# Side-chain replacements in a nanobody against a bacterial putative acetyltransferase

The surface that this nanobody was modelled to cover, on a putative acetyltransferase from bacteria, had two main parts. One was a largely nonpolar stretch of helix running into a proline-containing loop. The other was a strand near the N-terminus leading into a loop rich in aspartate.

Target sequence: MRRTVRILLDDPSDPEVAGFLEEHLADVERTSPPDSRHALDIAGLLRPDITFWTARAGAELLGCGALKELDHRHGEIKSMRSSQRHARTGVATRLLRHLIDTARERGYHRLSLETGSAEFFRPARALYLKHGFEHCAPFGDYAQDPNSVYMTLVL

Starting nanobody: EVQLVESGGGVVQPGGSLRLSCAASGFTISDYNMFWYRQAAGIERELIASIYKGLPTNYVDSVKGRFTISRDNSENTMYLQMNSLRAEDTGLYYCTAKRFTKGGDRLTLYKYWGQGTLVTVSS

A model of the two together, with the target as the first chain:
């Protein structure tokens, strides 16, 4: 029997989930320039304007993603991650489709994101392009940053 | 029925102080993460202070050092002590509460908002 991937609302403060997010931060720090700043912000993911999901096969945590409401018509994708051990299982695609579908159900007209400009983030940038995201100027409270790429999708 | 009711707003001169209350009914605040937002006219709501179950409190930079979030579980009430008030602190102040619960395999998200209490800082 093939394992079914389920995408479920989840609690980023749950120890298993927090451990998964910390593992991601360690991977980013290992592959990033020494002067790069990265921070795990579990408290930030608990804000009422953020919804957080995990992707699981049975009990196994494969990935996560979050959606922040910037305003009633504009959402932001946050904290997209999939397990390195499961990189070829399509989990990131499933999470992204879920976030896009949720944004449409909420009546958003636009879904935006910030990601890294470094090579480490190239697969993420490619995934977003494949799903119709386009490069854009910084949005919300973001400013131009040579280490960041901003992308947006009209819904 | 679940309710969050804000109170303690009013008119105050710059440099003054106010204490806002957020009284909860229908649930126990100790199980929730709780937040204060404010909204100036014509602007989107801004998160200004957070109190978490098991994590440090947090503040937006513009209020840090002047505002203090706290809660009293015995009164089932959260507070925002606002000192050194400025004209830019004028706005409608809302409280909100958020909690996850698990039932079997499902996680349920509970989220509630109050109606707001008005703070006016004017000379």
């Amino acid at each position: 029997m093939r394992r079914t991937v389920r995408i479920l609302l989840d609690d980023p403060s749950d120890p298993e989930v927090a451990g998964f997010l910390e593992e991601h931060l360690a991977d980013v720090e290992r592959t990033s320039p020494p002067d790069s700043r990265h921070a795990l912000d579990i408290a930030g993911l608990l804000r009422p304007d953020i919804t957080f999901w995990t992707a699981r096969a049975g009990a196994e945590l494969l990935g996560c993603g979050a959606l922040k409401e910037l305003d009633h018509r504009h959402g932001e994708i946050k904290s997209m991650r999939s397990s390195q051990r499961h990189a070829r299982t399509g989990v990131a695609t499933r999470l992204l489709r879920h976030l896009i579908d949720t944004a449409r159900e909420r009546g958003y007209h636009r879904l935006s994101l910030e990601t890294g400009s470094a090579e480490f983030f190239r697969p993420a940038r490619a995934l977003y392009l494949k799903h119709g995201f386009e490069h854009c100027a910084p949005f919300g409270d973001y400013a131009q940053d040579p280490n960041s790429v901003y992308m947006t999708l009209v819904l | 029925e679940v309710q969050l009711v804000e109170s303690g707003g009013g008119v105050v001169q710059p440099g003054g102080s106010l204490r806002l209350s957020c009284a909860a009914s229908g649930f126990t605040i100790s199980d929730y993460n709780m937040f204060w937002y404010r909204q100036a006219a014509g602007i989107e709501r801004e998160l200004i202070a957070s109190i978490y179950k098991g994590l440090p409190t947090n503040y937006v930079d513009s209020v840090k050092g002047r505002f203090t979030i706290s809660r009293d579980n015995s009164e089932n009430t959260m507070y925002l002590q606002m000192n050194s008030l400025r004209a830019e602190d004028t706005g409608l102040y809302y409280c909100t509460a958020k909690r996850f619960t698990k039932g079997g395999d499902r996680l349920t998200l509970y989220k509630y908002w109050g109606q707001g209490t008005l703070v006016t800082v004017s000379s």

Residues are numbered sequentially along each chain, without an antibody numbering scheme. All structures and outcomes were computed rather than measured, with each effect obtained by comparing how predicted interfaces scored.

In the starting model, the binder's CDR2 lay against target helix residues A43 and L46, while CDR1 and nearby framework residues met target R47 and P48 in the following loop. CDR3 hydrogen-bonded to the backbone of that region and also reached target L9 through D14. Each trial altered the incumbent, meaning the best design up to that point, and was judged against it.

## Trial 1: F35→Y

Binder F35, in CDR1, rested against target R47 and P48. Its replacement by tyrosine kept the ring and added a hydroxyl.

The variant was predicted to bind worse, and F35 stayed. It could not be placed reliably on the target, so its contacts were unknown. The hydroxyl may have crowded the site or been buried without a hydrogen-bond partner.

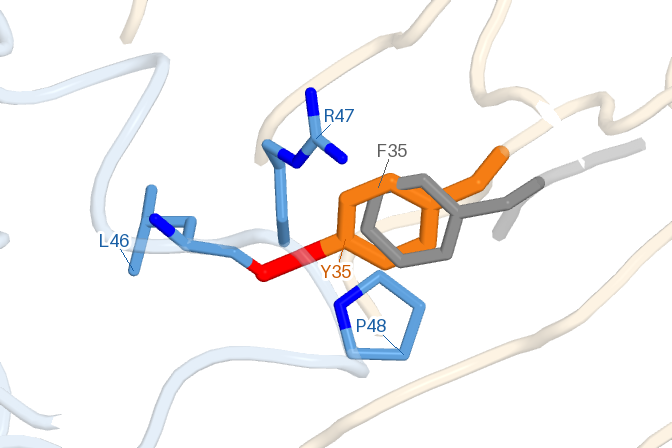
Binder F35→Y, with the old side chain in gray, the new one in orange, and target L46, R47 and P48 in blue. Throughout, dashed lines are the polar contacts of just the one model drawn; some don't hold up in repeat predictions, and the text doesn't count them.

## Trial 2: L107→F

In the binder's CDR3, L107 lay along target L9, D10 and D11, where the strand becomes a loop. Phenylalanine offered a larger, flatter nonpolar group.

This design ranked worse than the incumbent and was dropped. No dependable binding geometry emerged, but a rigid ring could plausibly have been harder to fit along this stretch than an aliphatic chain.

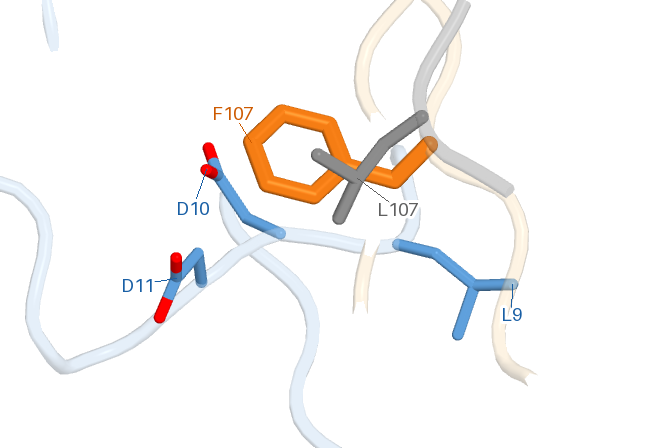
Binder L107→F beside target L9, D10 and D11.

## Trial 3: Y52→I

Binder Y52, in CDR2, contacted target A43 and L46 and formed a hydrogen bond to the A43 backbone. Isoleucine is shorter, branched and entirely nonpolar.

The result was a predicted loss, so tyrosine was retained. The modelled complex was too uncertain to interpret. Isoleucine lacks both the hydroxyl and the broad ring, and either omission might have mattered against the helix.

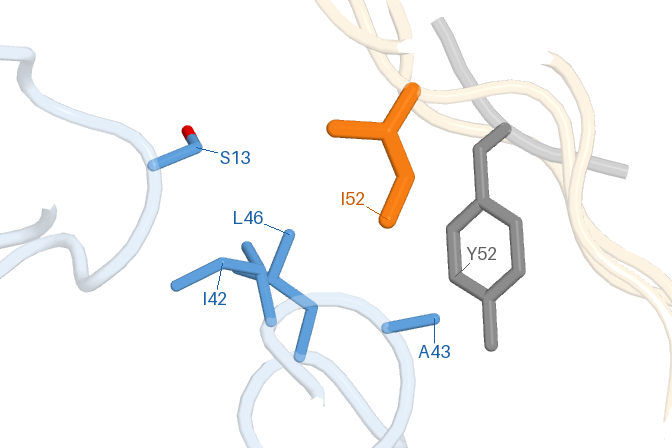
Binder Y52→I with target S13, I42, A43 and L46.

## Trial 4: F35→L

Leucine replaced the ring of binder F35 next to target R47 and P48, keeping the position hydrophobic while making it smaller.

The replacement was expected to reduce affinity and was not kept. Although the variant had no trustworthy placement, the outcome suggested that hydrophobicity alone was insufficient. Flat aromatic faces often fit well against proline and arginine, a fit that branched leucine would struggle to copy.

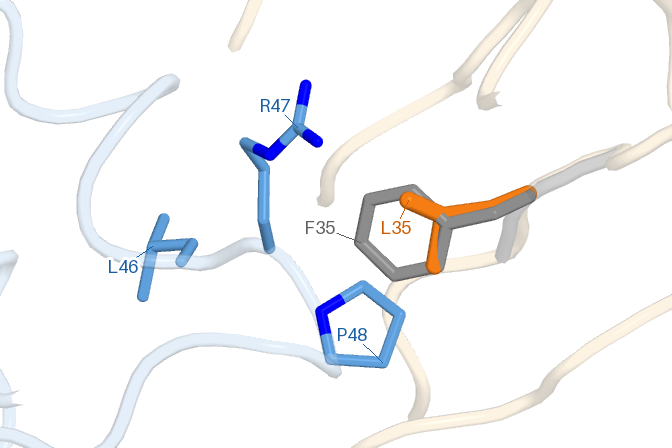
Binder F35→L laid onto the earlier design's pose, with target L46, R47 and P48.

## Trial 5: F35→Q

The same contact between binder F35 and target R47 and P48 was tested with glutamine, a flexible side chain ending in a polar amide.

Glutamine was inferior by the score, leaving the starting design as incumbent. Its contacts could not be assigned. Taken with tyrosine and leucine, it pointed to a preference for a ring that is both flat and nonpolar.

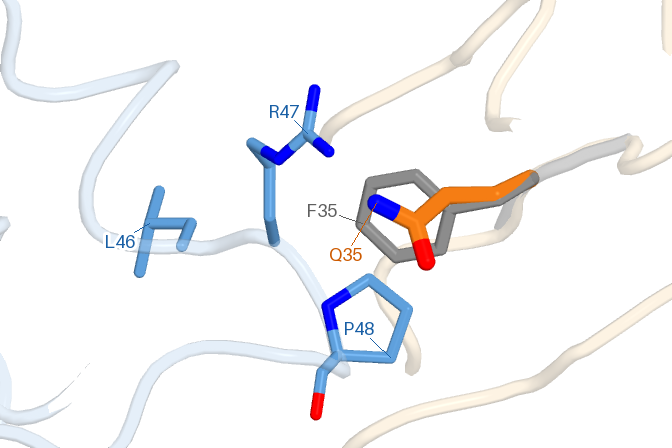
Binder F35→Q superimposed on the earlier design's pose, near target L46, R47 and P48.

## Trial 6: D105→R

Binder D105, in CDR3, only grazed target L8. Arginine reversed the charge and lengthened the side chain.

The ranking was essentially unchanged, and the incumbent kept D105. The arginine made no consistent contact with the target, while elsewhere binder E44 came close to the similarly negative target D71. Position 105 was probably exposed enough to solvent in this design to tolerate either charge.

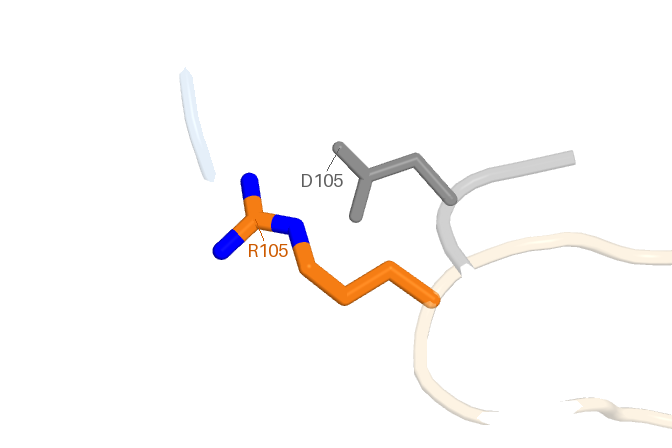
Binder D105→R, with no target residue near enough to be drawn.

## Trial 7: K98→E

From CDR3, binder K98 hydrogen-bonded to the backbone of target L46, R47 and I50. Glutamate put a shorter, negative side chain in its place.

Predicted binding was worse, and lysine remained. The variant's position on the target was unresolved, but the chemistry suggested a reason. Backbone carbonyl oxygens exposed at the end of a helix welcome a positive hydrogen-bond donor, whereas a carboxylate cannot donate to them and tends to repel them.

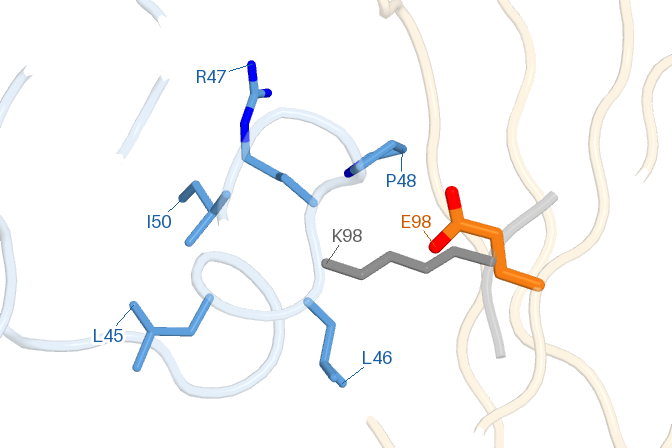
Binder K98→E among target L45, L46, R47, P48 and I50.

## Trial 8: K102→A

Binder K102, also in CDR3, formed a salt bridge with target D14. Alanine cut the side chain back to a methyl group.

The shortened variant ranked worse and was set aside. It yielded no reliable model of the complex. Loss of the salt bridge was the simplest explanation, perhaps together with a weaker general attraction to the acidic loop.

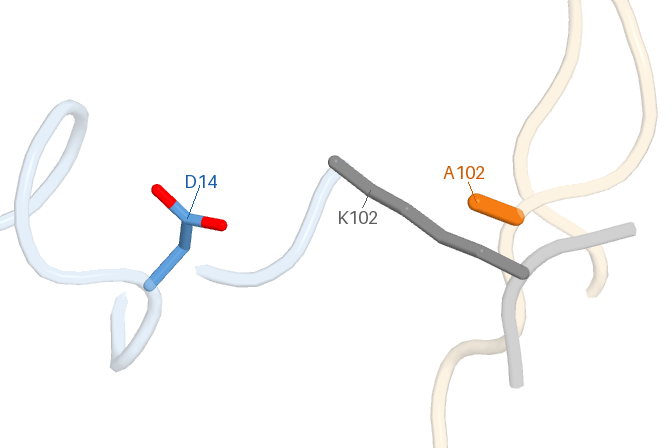
Binder K102→A and target D14.

## Trial 9: N58→V

Binder N58, in CDR2, had no persistent contact with the target. Valine exchanged its polar amide for a compact, branched hydrocarbon.

The predicted gain was large, and this variant became the incumbent. V58 lightly brushed target L40 and A43, and binder E44 moved near the like charge of target D71. These contacts hardly explained so large an effect. Valine may have suited the nonpolar helix face, or its preference for an extended backbone may have steadied the edge of CDR2.

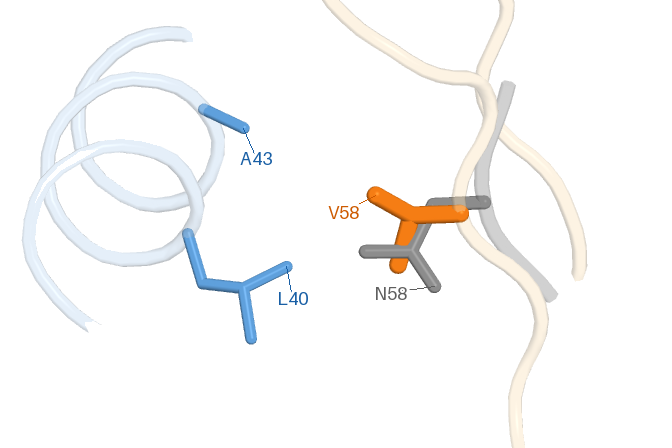
Binder N58→V next to target L40 and A43.

## Trial 10: T57→P

With V58 now in place, the neighbouring binder residue T57 was replaced by proline. The threonine had not engaged the target in any steady way.

This variant was predicted to bind far worse, so T57 was kept. No credible bound arrangement was found, and there was no lost direct contact to blame. Proline restricts backbone angles and removes an amide hydrogen, so it may have distorted CDR2 and displaced the residues that did meet the helix.

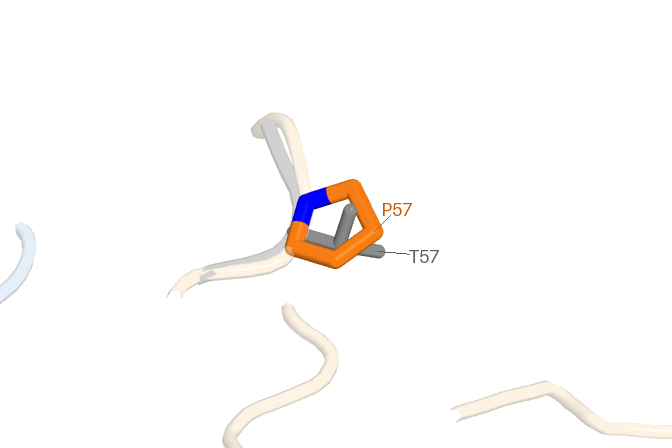
Binder T57→P, with no target residue close enough to appear.

## Trial 11: F100→Y

In the incumbent, the ring of binder F100 in CDR3 covered target L9, D10 and D11. Tyrosine added a hydroxyl at its tip.

The two designs were about level by the score, and phenylalanine stayed. Y100 lay against target D10, D11 and P12, a small shift along the same segment. This polar loop presumably accommodated the hydroxyl without rewarding it. The same chemical change had been a predicted loss at binder position 35, which showed how much a replacement depends on its surroundings.

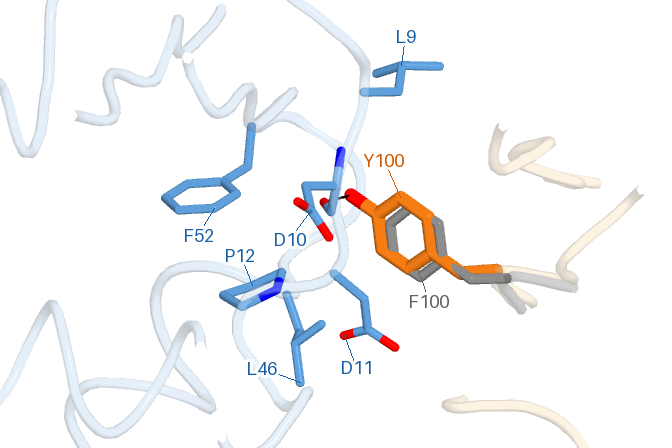
Binder F100→Y with target L9, D10, D11, P12, L46 and F52.

## Trial 12: F35→L

Leucine was tried at binder position 35 again, this time in the design carrying V58. The phenylalanine there still sat against target R47 and P48.

The variant ranked far worse than the incumbent and was discarded. Its contacts were again indeterminate. Whatever V58 contributed, it apparently did not relieve the need for the phenyl ring at this loop.

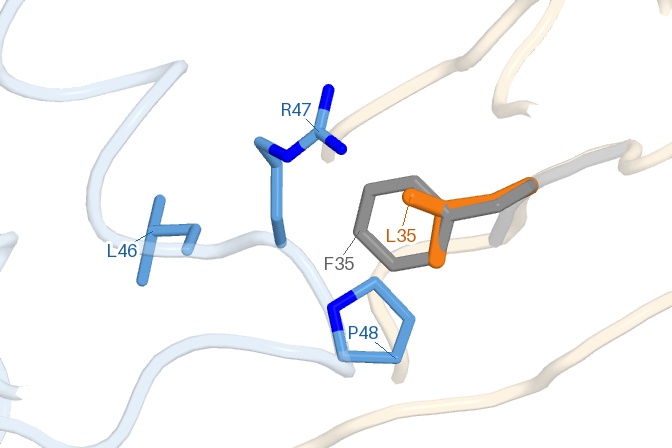
Binder F35→L overlaid on the earlier design's pose, alongside target L46, R47 and P48.

## Trial 13: L55→K

Binder L55, in CDR2, made a nonpolar contact with target A43. Lysine introduced a longer chain with a positive tip.

This replacement was expected to reduce affinity sharply, and L55 was retained. The prediction left the binding geometry in doubt. A likely difficulty was that this part of the helix offered no acidic partner to repay the cost of stripping water from a charged group.

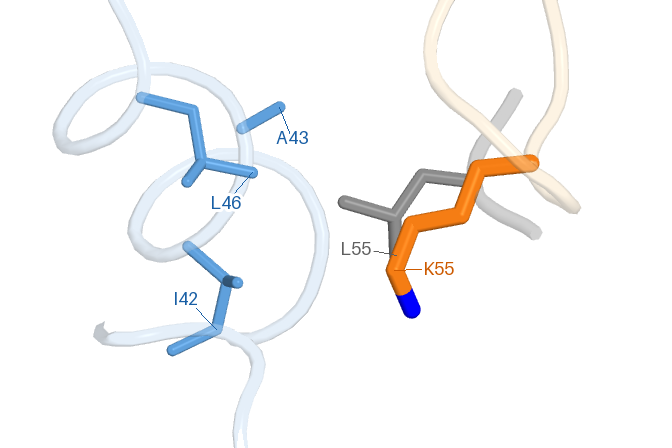
Binder L55→K placed on the earlier design's pose, with target I42, A43 and L46.

## Trial 14: L107→M

Binder L107 touched target L9 and D10 in the incumbent. Methionine is similar in size and also nonpolar, but unbranched and more flexible.

The variant was predicted to bind better and became the incumbent, carrying N58→V/L107→M. M107 met the same target residues, and the close approach of like charges between binder E44 and target D71 disappeared. A pliable chain may have followed this surface more closely, which would also fit the predicted loss with rigid phenylalanine. Relief of the charge repulsion could have helped too, though the trial did not separate these effects.

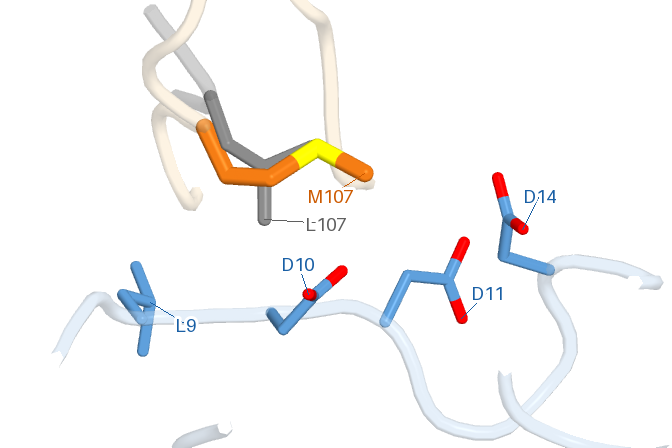
Binder L107→M near target L9, D10, D11 and D14.

## Trial 15: K111→L

Binder K111, in CDR3, leaned on target P48 and hydrogen-bonded to its backbone. Leucine substituted a branched hydrocarbon for the charged side chain.

The replacement was expected to enhance affinity and was carried forward. L111 remained against target P48 without the hydrogen bond. Nonpolar contact with the proline ring was probably worth more than that bond, since exposed hydrogen bonds must compete with water.

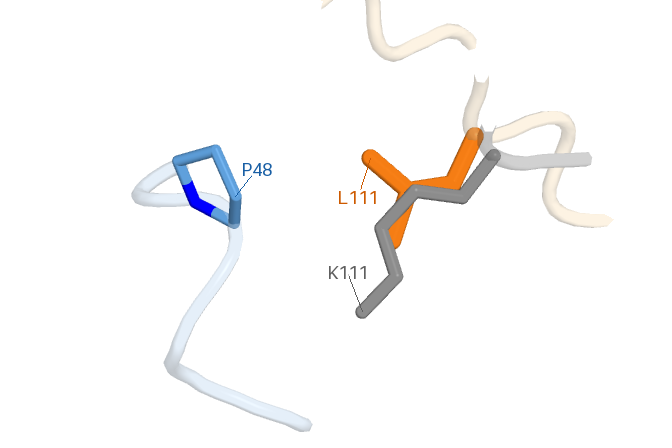
Binder K111→L beside target P48.

## The resulting design: N58→V/L107→M/K111→L

The best design of the series combined these replacements and ranked far better than the start.

Final nanobody: EVQLVESGGGVVQPGGSLRLSCAASGFTISDYNMFWYRQAAGIERELIASIYKGLPTVYVDSVKGRFTISRDNSENTMYLQMNSLRAEDTGLYYCTAKRFTKGGDRMTLYLYWGQGTLVTVSS

Its interface was predicted with confidence. Binder F35, Y37, T96, L111 and W113 gathered around target P48, and binder L47 met target R47. Along the helix, binder L55 reached target A39, I42 and A43, with binder P56 also on A39. V58 was not among the clear contacts, so its role remained uncertain. Binder D105 now formed a salt bridge with target R6, although binder R106 put a like charge near that same residue.

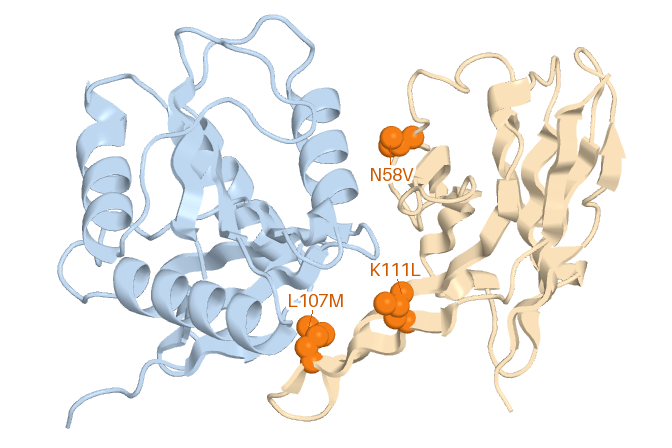
The whole final complex, with the target in pale blue, the binder in pale orange, and side chains that differ from the start as orange spheres.

## What this target wants from a binder

Around target R47 and P48, the predictions favored nonpolar packing, with phenylalanine at binder position 35 and leucine at 111. They also favored a positive donor, binder K98, for the backbone of target L46, R47 and I50. On the helix side, the preferred binder residues were Y52, with its ring and hydroxyl, and the hydrophobic L55 and V58.

Along the target's strand and acidic loop, the predictions favored flexible methionine at binder position 107 and lysine at 102, opposite target D14. Phenylalanine and tyrosine served about equally at binder position 100, as did aspartate and arginine at 105 in the design where they were compared.

The binder replacements to avoid, by these predictions, were tyrosine, leucine or glutamine at 35, isoleucine at 52, lysine at 55, proline at 57 and phenylalanine at 107, along with reversing the charge at 98 or removing it at 102.